Biochemist: The target is a bacterial DUF982 domain-containing protein: MDRLQFEVPVRIAPAPGLPVEEIYSVEQALDFLQNWPARRQGKIHEAAFNACFGATVDVVKTEDACRAFMTFCRVSGLLAKDMMVPGKRGGEARGLRI

The starting antibody Fv, numbered sequentially along each chain, is: VH: EVQLVESGGGLVQPGGSLRLSCAASGFTFSRRAMSWVRQAPGKGLEWVSVINHRGLTSYADSVKGRFTISRHNSKNTLYLQMNSLRAEDTAVYYCARLSRTSAVWGQGTTVTVSS VL: DIVMTQSPSFLSASVGDRVTITCRASQGINNDLAWYQQKPGKAPKLLIYAASKLQSGVPSRFSGSGSGTEFTLTISSLQPEDFATYYCQQRSQSGTVTFGQGTKLEIK

Backbone model:
Amino acid sequence: MDRLQFEVPVRIAPAPGLPVEEIYSVEQALDFLQNWPARRQGKIHEAAFNACFGATVDVVKTEDACRAFMTFCRVSGLLAKDMMVPGKRGGEARGLRI
Amino acid sequence: EVQLVESGGGLVQPGGSLRLSCAASGFTFSRRAMSWVRQAPGKGLEWVSVINHRGLTSYADSVKGRFTISRHNSKNTLYLQMNSLRAEDTAVYYCARLSRTSAVWGQGTTVTVSS
Amino acid sequence: DIVMTQSPSFLSASVGDRVTITCRASQGINNDLAWYQQKPGKAPKLLIYAASKLQSGVPSRFSGSGSGTEFTLTISSLQPEDFATYYCQQRSQSGTVTFGQGTKLEIK
Repeated sequence: MDRLQFEVPVRIAPAPGLPVEEIYSVEQALDFLQNWPARRQGKIHEAAFNACFGATVDVVKTEDACRAFMTFCRVSGLLAKDMMVPGKRGGEARGLRI
Repeated sequence: EVQLVESGGGLVQPGGSLRLSCAASGFTFSRRAMSWVRQAPGKGLEWVSVINHRGLTSYADSVKGRFTISRHNSKNTLYLQMNSLRAEDTAVYYCARLSRTSAVWGQGTTVTVSS
Repeated sequence: DIVMTQSPSFLSASVGDRVTITCRASQGINNDLAWYQQKPGKAPKLLIYAASKLQSGVPSRFSGSGSGTEFTLTISSLQPEDFATYYCQQRSQSGTVTFGQGTKLEIK
């Protein structure tokens, strides 16, 4: 496996109604972070970028860069949650909102 | 055997320019991040710059805007372009392949900035 | 910016002594710390990585400990070849690195 490949891809939903996007590597995460709007680049974005860059220079473990990127996605409301929901046999959590 | 061999050091006046080269062998250069580290006479080690395998770079504040790290992967060569040189840039410059678990260093090349 | 501070800057000791060199980071760096040995006219040599892991070929009298902000390098019984300058090193999240100012270890 490529040193910079995530063990499990980070799945994101970038906007309501758009398809889930999978981020498979530190390199793809960096591309995503570099395209994030400048006005929304705060401390969590900076930490994720730095961790991912640090992985590419072999200072940060890839798993730690993945974790930092996931934290950025979670705080930014990007993590896809519907892929963790059991299939139709298990029921209807997928449509329910509180 | 992994080898890093620096060249291009010399005497230069303040405000001048110099380009250092580092010839790499014994590993897949294009897949590895590479660094420059310097050491002023009688002083400690100071990291200067790093370039990753995709060409993204980072610099120490003391050289930002004056130094440019680059690489030519098909030639297995790392470069440091140094502009607007100052007396405090006088040092031995090391090419290095640094990681969390290993370090490979060249022999160093000496840059002297003096009027 | 993360500042690495070593202490002492200079240490005089005898063969057979136990010595300890300390490195303090201005912010937490987990275990992302390395120790290097450098002899005059030579490039640095990596001794310890990840705060406590001994590099291959390094004698077992060298050990490292610590995490977060405070780290130590210990030489349990000094040998004549151990008289050198020692540096701690960490890398920031942005891929920049910082060395401590060094500790020169000389024979008493």

Structural biologist: All the structures and outcomes here are computed predictions, with nothing measured in a laboratory.

Biochemist: What does heavy-chain L56F + light-chain R91Y do?

Structural biologist: Leu56 rests against target Phe53, while Arg91 touches target Val59 and hydrogen-bonds to the Val57 backbone. Predicted affinity holds steady, so the start remains the running best. Phe56 adds target Leu30 and Gln34, while Tyr91 loses the hydrogen bond; the effects may cancel.

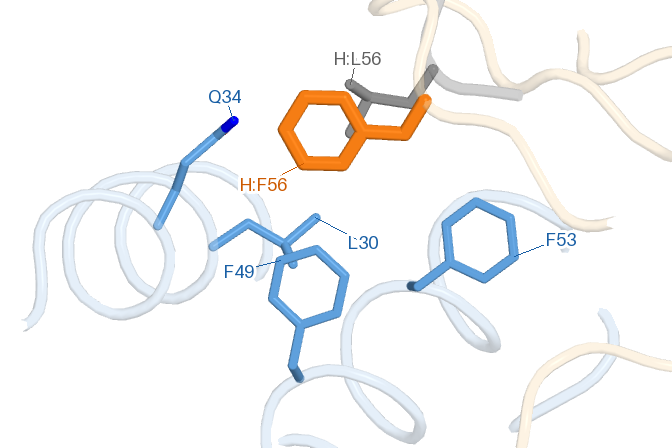
Heavy-chain L56F near target Leu30, Gln34 and Phe53, with the old side chain gray, the new orange and target residues blue. Throughout, dashed lines are the polar contacts of just the one model drawn; a bond that most other predictions lack is treated as absent in the text.

Biochemist: And heavy-chain V50S+L98R?

Structural biologist: Val50 sits against target Phe53 and Val57, and Leu98 grazes Val57. Predicted affinity decreases sharply, and the complex cannot be modelled reliably. Polar groups probably suit this hydrophobic patch poorly, though either mutation could be responsible.

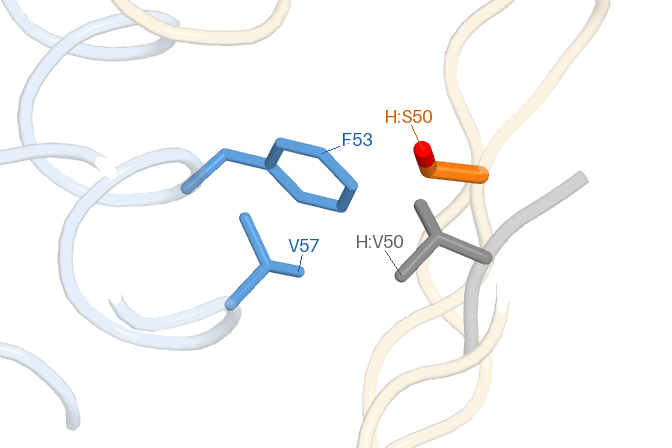
Heavy-chain V50S beside target Phe53 and Val57.

Biochemist: What about heavy-chain V50L?

Structural biologist: This replaces the same valine against target Phe53 and Val57. Predicted affinity decreases, again without a dependable binding geometry. Leucine is also hydrophobic, so size and shape seem to matter here.

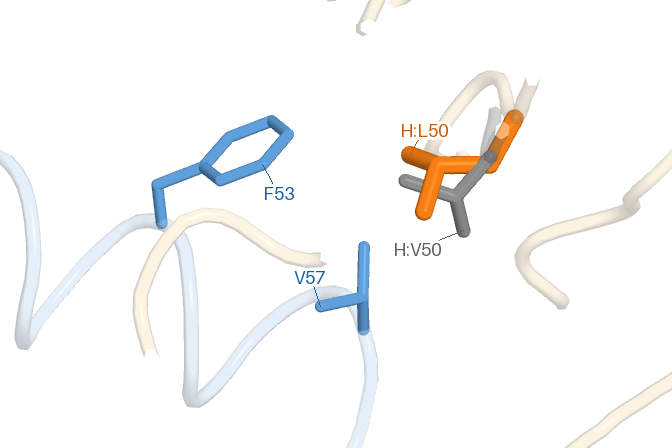
Heavy-chain V50L with target Phe53 and Val57.

Biochemist: How does light-chain R91N fare?

Structural biologist: It removes the arginine that meets target Val59 and the Val57 backbone. Predicted affinity increases, making this the running best. Asn91 keeps only the Val59 contact. The contacts don't explain the gain, though a shorter, neutral side chain may fit more easily.

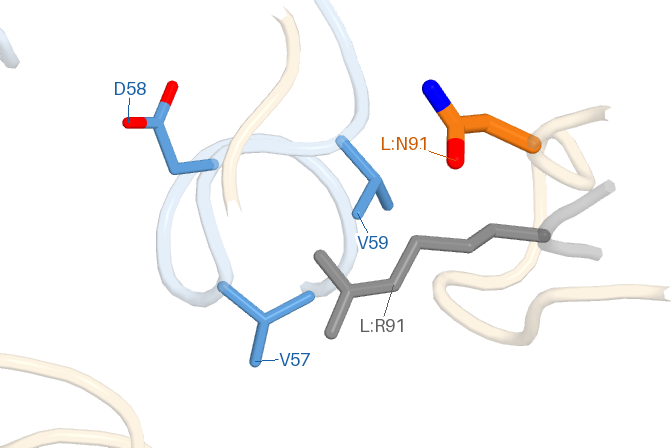
Light-chain R91N near target Val57, Asp58 and Val59.

Biochemist: With Asn91 in place, what about heavy-chain S58Y + light-chain G95V?

Structural biologist: Ser58 touches target Phe53, and Gly95 lies loosely over target Asn50, Phe53, Gly54, Val57 and Val59. The pair decreases predicted affinity. Tyr58 and Val95 both meet Phe53, Val95 also reaches Asn50, and Phe53 trades heavy-chain Val50 for Asn52. Crowding by either is plausible.

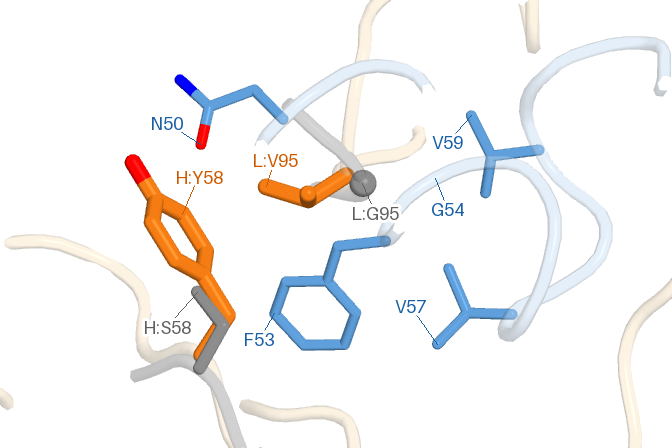
Light-chain G95V and heavy-chain S58Y around target Asn50 and Phe53.

Biochemist: And light-chain Q93L?

Structural biologist: Gln93 only brushes target Asn50, Ala51 and Val60. Predicted affinity is essentially unchanged, and the running best stands. Leu93 reaches target Asp64, but a hydrocarbon beside a carboxylate probably offers little.

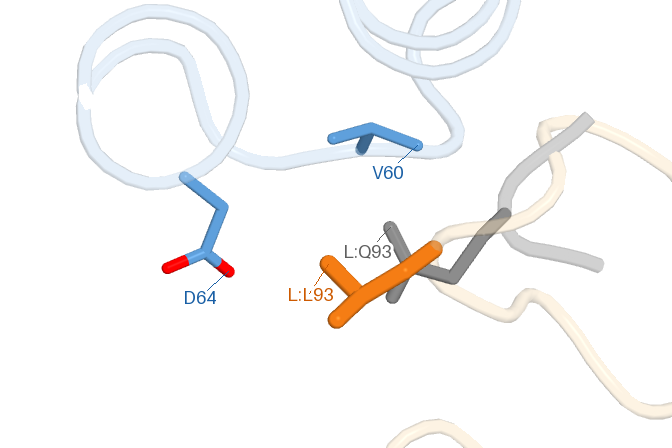
Light-chain Q93L near target Val60 and Asp64.

Biochemist: What happens with heavy-chain L56I?

Structural biologist: Leu56 leans on target Phe53. With isoleucine, predicted affinity decreases. That contact survives, but heavy-chain His53 loses its packing against target Thr56. Branching next to the backbone, which leucine and phenylalanine lack, may disturb this loop.

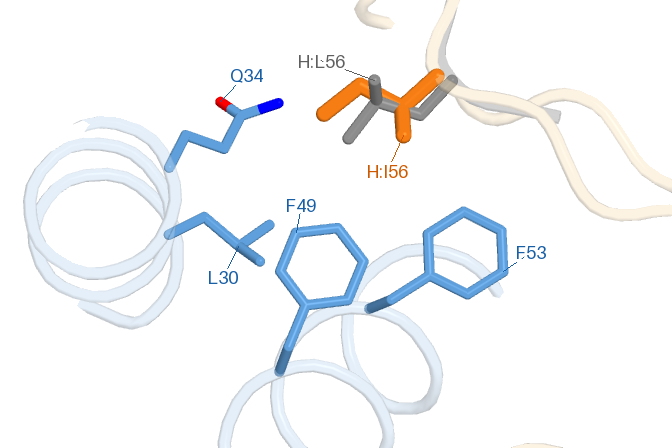
Heavy-chain L56I among target Leu30, Gln34, Phe49 and Phe53.

Biochemist: How about heavy-chain R100Q?

Structural biologist: In the running best, Arg100 makes a salt bridge and a backbone hydrogen bond with target Asp58, and lies along target Val59, Val60 and Lys61. Predicted affinity decreases. Gln100 keeps the backbone bond but loses the salt bridge and Val60. Light-chain Asn31 and Asp32 now engage Lys61, apparently without making up for arginine's charge and reach.

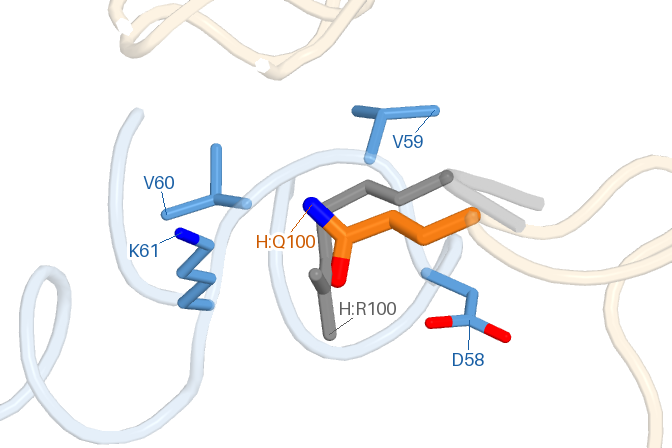
Heavy-chain R100Q along target Asp58, Val59, Val60 and Lys61.

Biochemist: What of heavy-chain R54N + light-chain G95N?

Structural biologist: Arg54 forms a salt bridge with target Asp31 and hydrogen-bonds to the Glu27 backbone; Gly95 skims the patch around target Phe53. Predicted affinity decreases greatly. Asn54 still bonds to Glu27, and Asn95 meets target Asn50 and Phe53. However, the salt bridge goes, as do contacts from heavy-chain His53 to target Thr56 and light-chain Ser94 to Asn50. Losing the charge is a likely cause, though the mutations aren't separated.

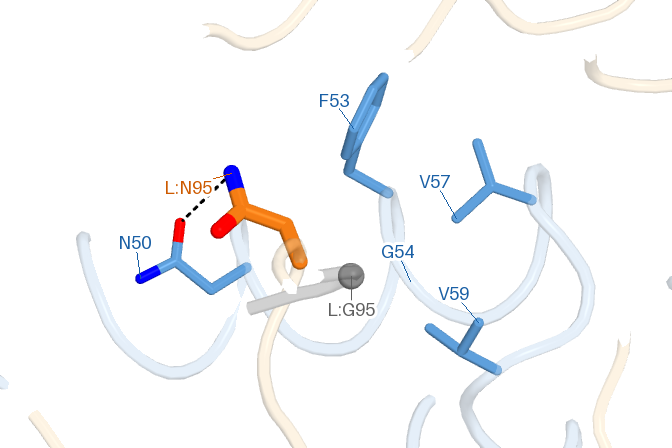
Light-chain G95N near target Asn50, Phe53 and Gly54.

Biochemist: And heavy-chain L98S?

Structural biologist: Leu98 makes only glancing contact with target Val57 and Asp58. The mutation decreases predicted affinity. Ser98 is similarly peripheral, while heavy-chain Ser99 switches from packing against Asp58 to hydrogen-bonding with it. Leucine may be supporting the binder's own loop.

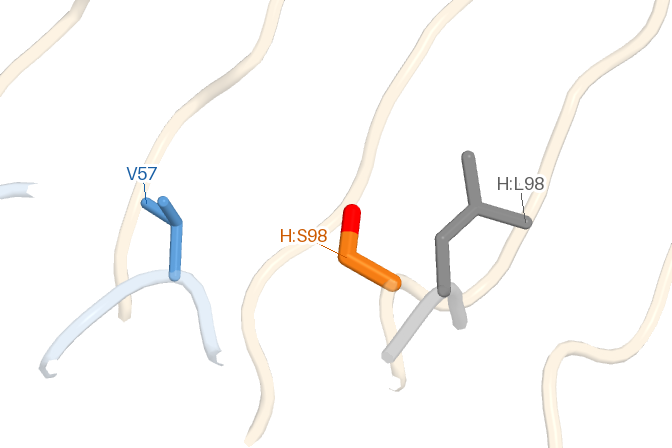
Heavy-chain L98S near target Val57.

Biochemist: What does heavy-chain S99N + light-chain G95R give?

Structural biologist: Ser99 lies against target Asp58, and Gly95 hovers near target Asn50 and Phe53. For this mutant, predicted affinity decreases. Asn99 retains Asp58, and Arg95 touches target Phe49, Asn50 and Phe53, hydrogen-bonding to Asn50. Light-chain Gln93 gains target Val60, while Ser94 loses Asn50. Burying a charge could outweigh the added contacts, but Asn99 may also contribute.

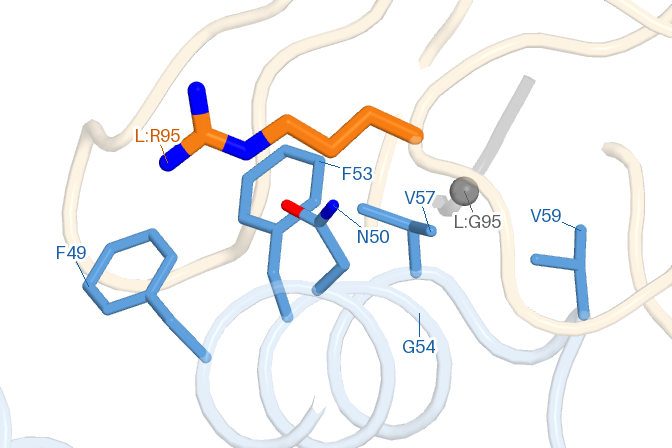
Light-chain G95R beside target Phe49, Asn50 and Phe53.

Biochemist: How about heavy-chain A33M?

Structural biologist: Ala33 nestles against target Val57. There is a large decrease in predicted affinity, and no trustworthy model of the complex emerges. Methionine probably needs more room than this spot offers.

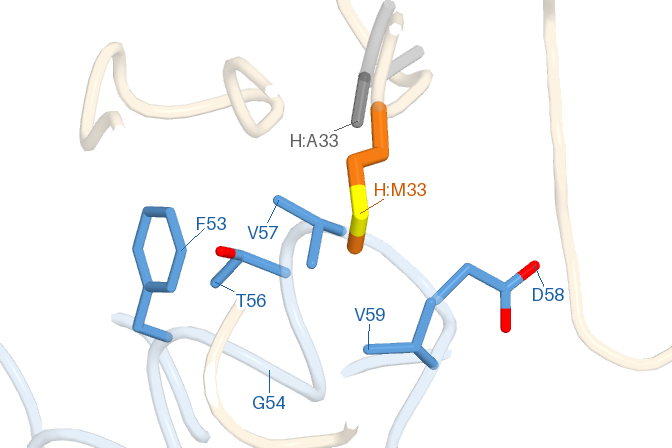
Heavy-chain A33M, laid onto the running best's pose, near target Thr56, Val57 and Asp58.

Biochemist: And light-chain Q93L+G95P?

Structural biologist: Gln93 grazes target Asn50, Ala51 and Val60, and Gly95 sits lightly over the Phe53 patch. Predicted affinity increases substantially, and this becomes the running best. Leu93 meets target Asp64, and Pro95 covers target Asn50, Phe53 and Gly54. Phe53 again trades heavy-chain Val50 for Asn52. Since Q93L alone was neutral, proline probably drives the gain, perhaps with help from leucine. Its compact ring may fill the gap while stiffening the loop.

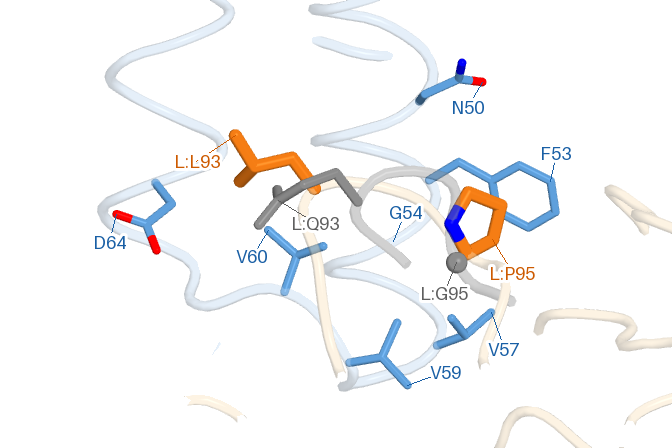
Light-chain Q93L+G95P near target Asn50, Phe53, Gly54 and Asp64.

Biochemist: Building on that, what does light-chain S92Y do?

Structural biologist: Ser92 scarcely reaches target Val59 and Val60. Predicted affinity stays level, so serine remains. Tyr92 finds no lasting target contact, and small gains and losses elsewhere may offset each other.

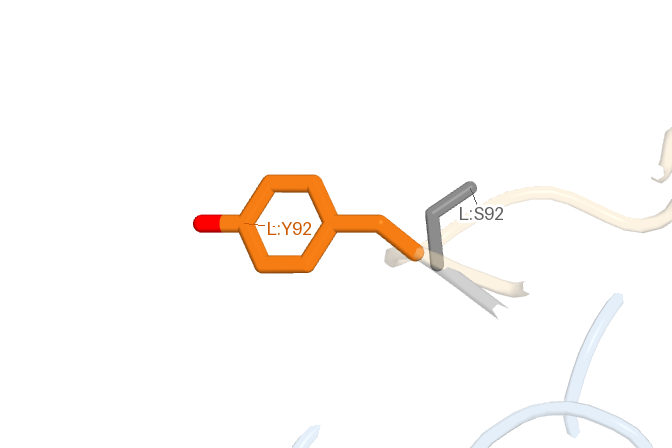
Light-chain S92Y, with no target residue close enough to draw.

Biochemist: And light-chain T96K?

Structural biologist: Thr96 has no consistent contact with the target. Predicted affinity is about the same, and the running best stands. Lys96 makes none either, so its charge probably lies outside the interface.

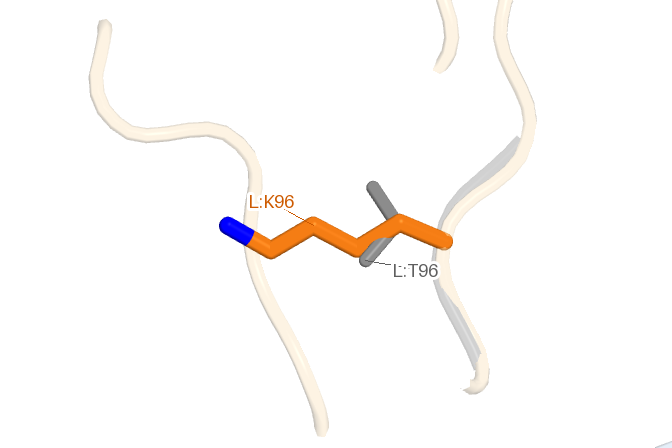
Light-chain T96K, with no target residue within drawing range.

Biochemist: What about heavy-chain S58N + light-chain L93I?

Structural biologist: Ser58 touches target Phe53, and Leu93 touches target Asp64. Together the mutations decrease predicted affinity steeply. Asn58 keeps Phe53, but Ile93 loses Asp64, and light-chain Asp32 now lies near that like charge. Repulsion or a poorer fit at either position could be responsible.

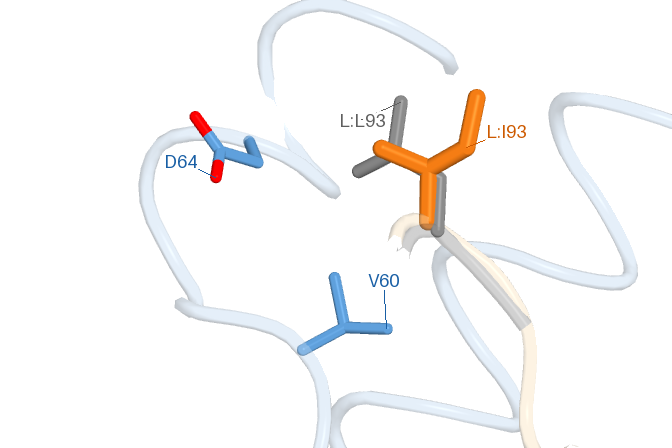
Light-chain L93I near target Val60 and Asp64.

Biochemist: Which design is best overall?

Structural biologist: The one carrying light-chain R91N+Q93L+G95P, with a confidently modelled interface and predicted affinity far above the start: VH: EVQLVESGGGLVQPGGSLRLSCAASGFTFSRRAMSWVRQAPGKGLEWVSVINHRGLTSYADSVKGRFTISRHNSKNTLYLQMNSLRAEDTAVYYCARLSRTSAVWGQGTTVTVSS VL: DIVMTQSPSFLSASVGDRVTITCRASQGINNDLAWYQQKPGKAPKLLIYAASKLQSGVPSRFSGSGSGTEFTLTISSLQPEDFATYYCQQNSLSPTVTFGQGTKLEIK

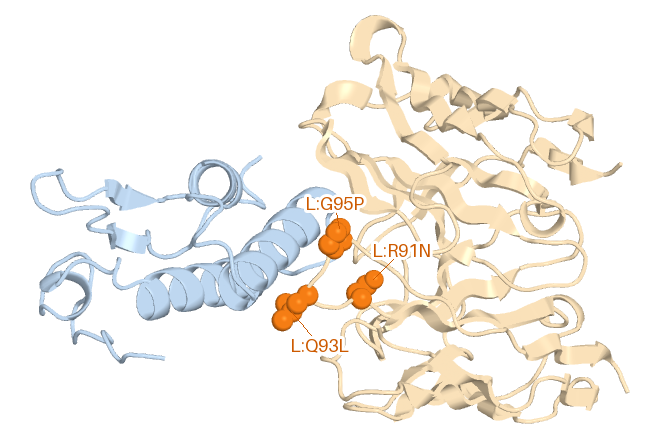
The final complex, with the target pale blue, the binder pale orange and changed side chains as orange spheres.

Biochemist: So what does this target want from a binder?

Structural biologist: The predictions favor a close, largely hydrophobic fit around target Phe53 and Val57: small heavy-chain Ala33, compact Val50, Leu56 rather than isoleucine, and light-chain Pro95. Short, neutral light-chain Asn91 suits target Val59.

Around that core, they favor heavy-chain Arg54 facing target Glu27 and Asp31, and Arg100 along the target loop from Asp58 to Lys61. Heavy-chain Asn52 and His53 supply hydrogen bonds to target Thr56 and Glu27, respectively. Heavy-chain Leu98 is worth keeping, as are Ser58 and light-chain Leu93, though replacements for those two fared worse only in paired mutants.

They disfavor extra bulk at heavy-chain 33 and 50, and trading the interface arginines for neutral amides. Light-chain 92 and 96 tolerate the changes tried but gain nothing, and added contacts alone do not reliably increase predicted affinity.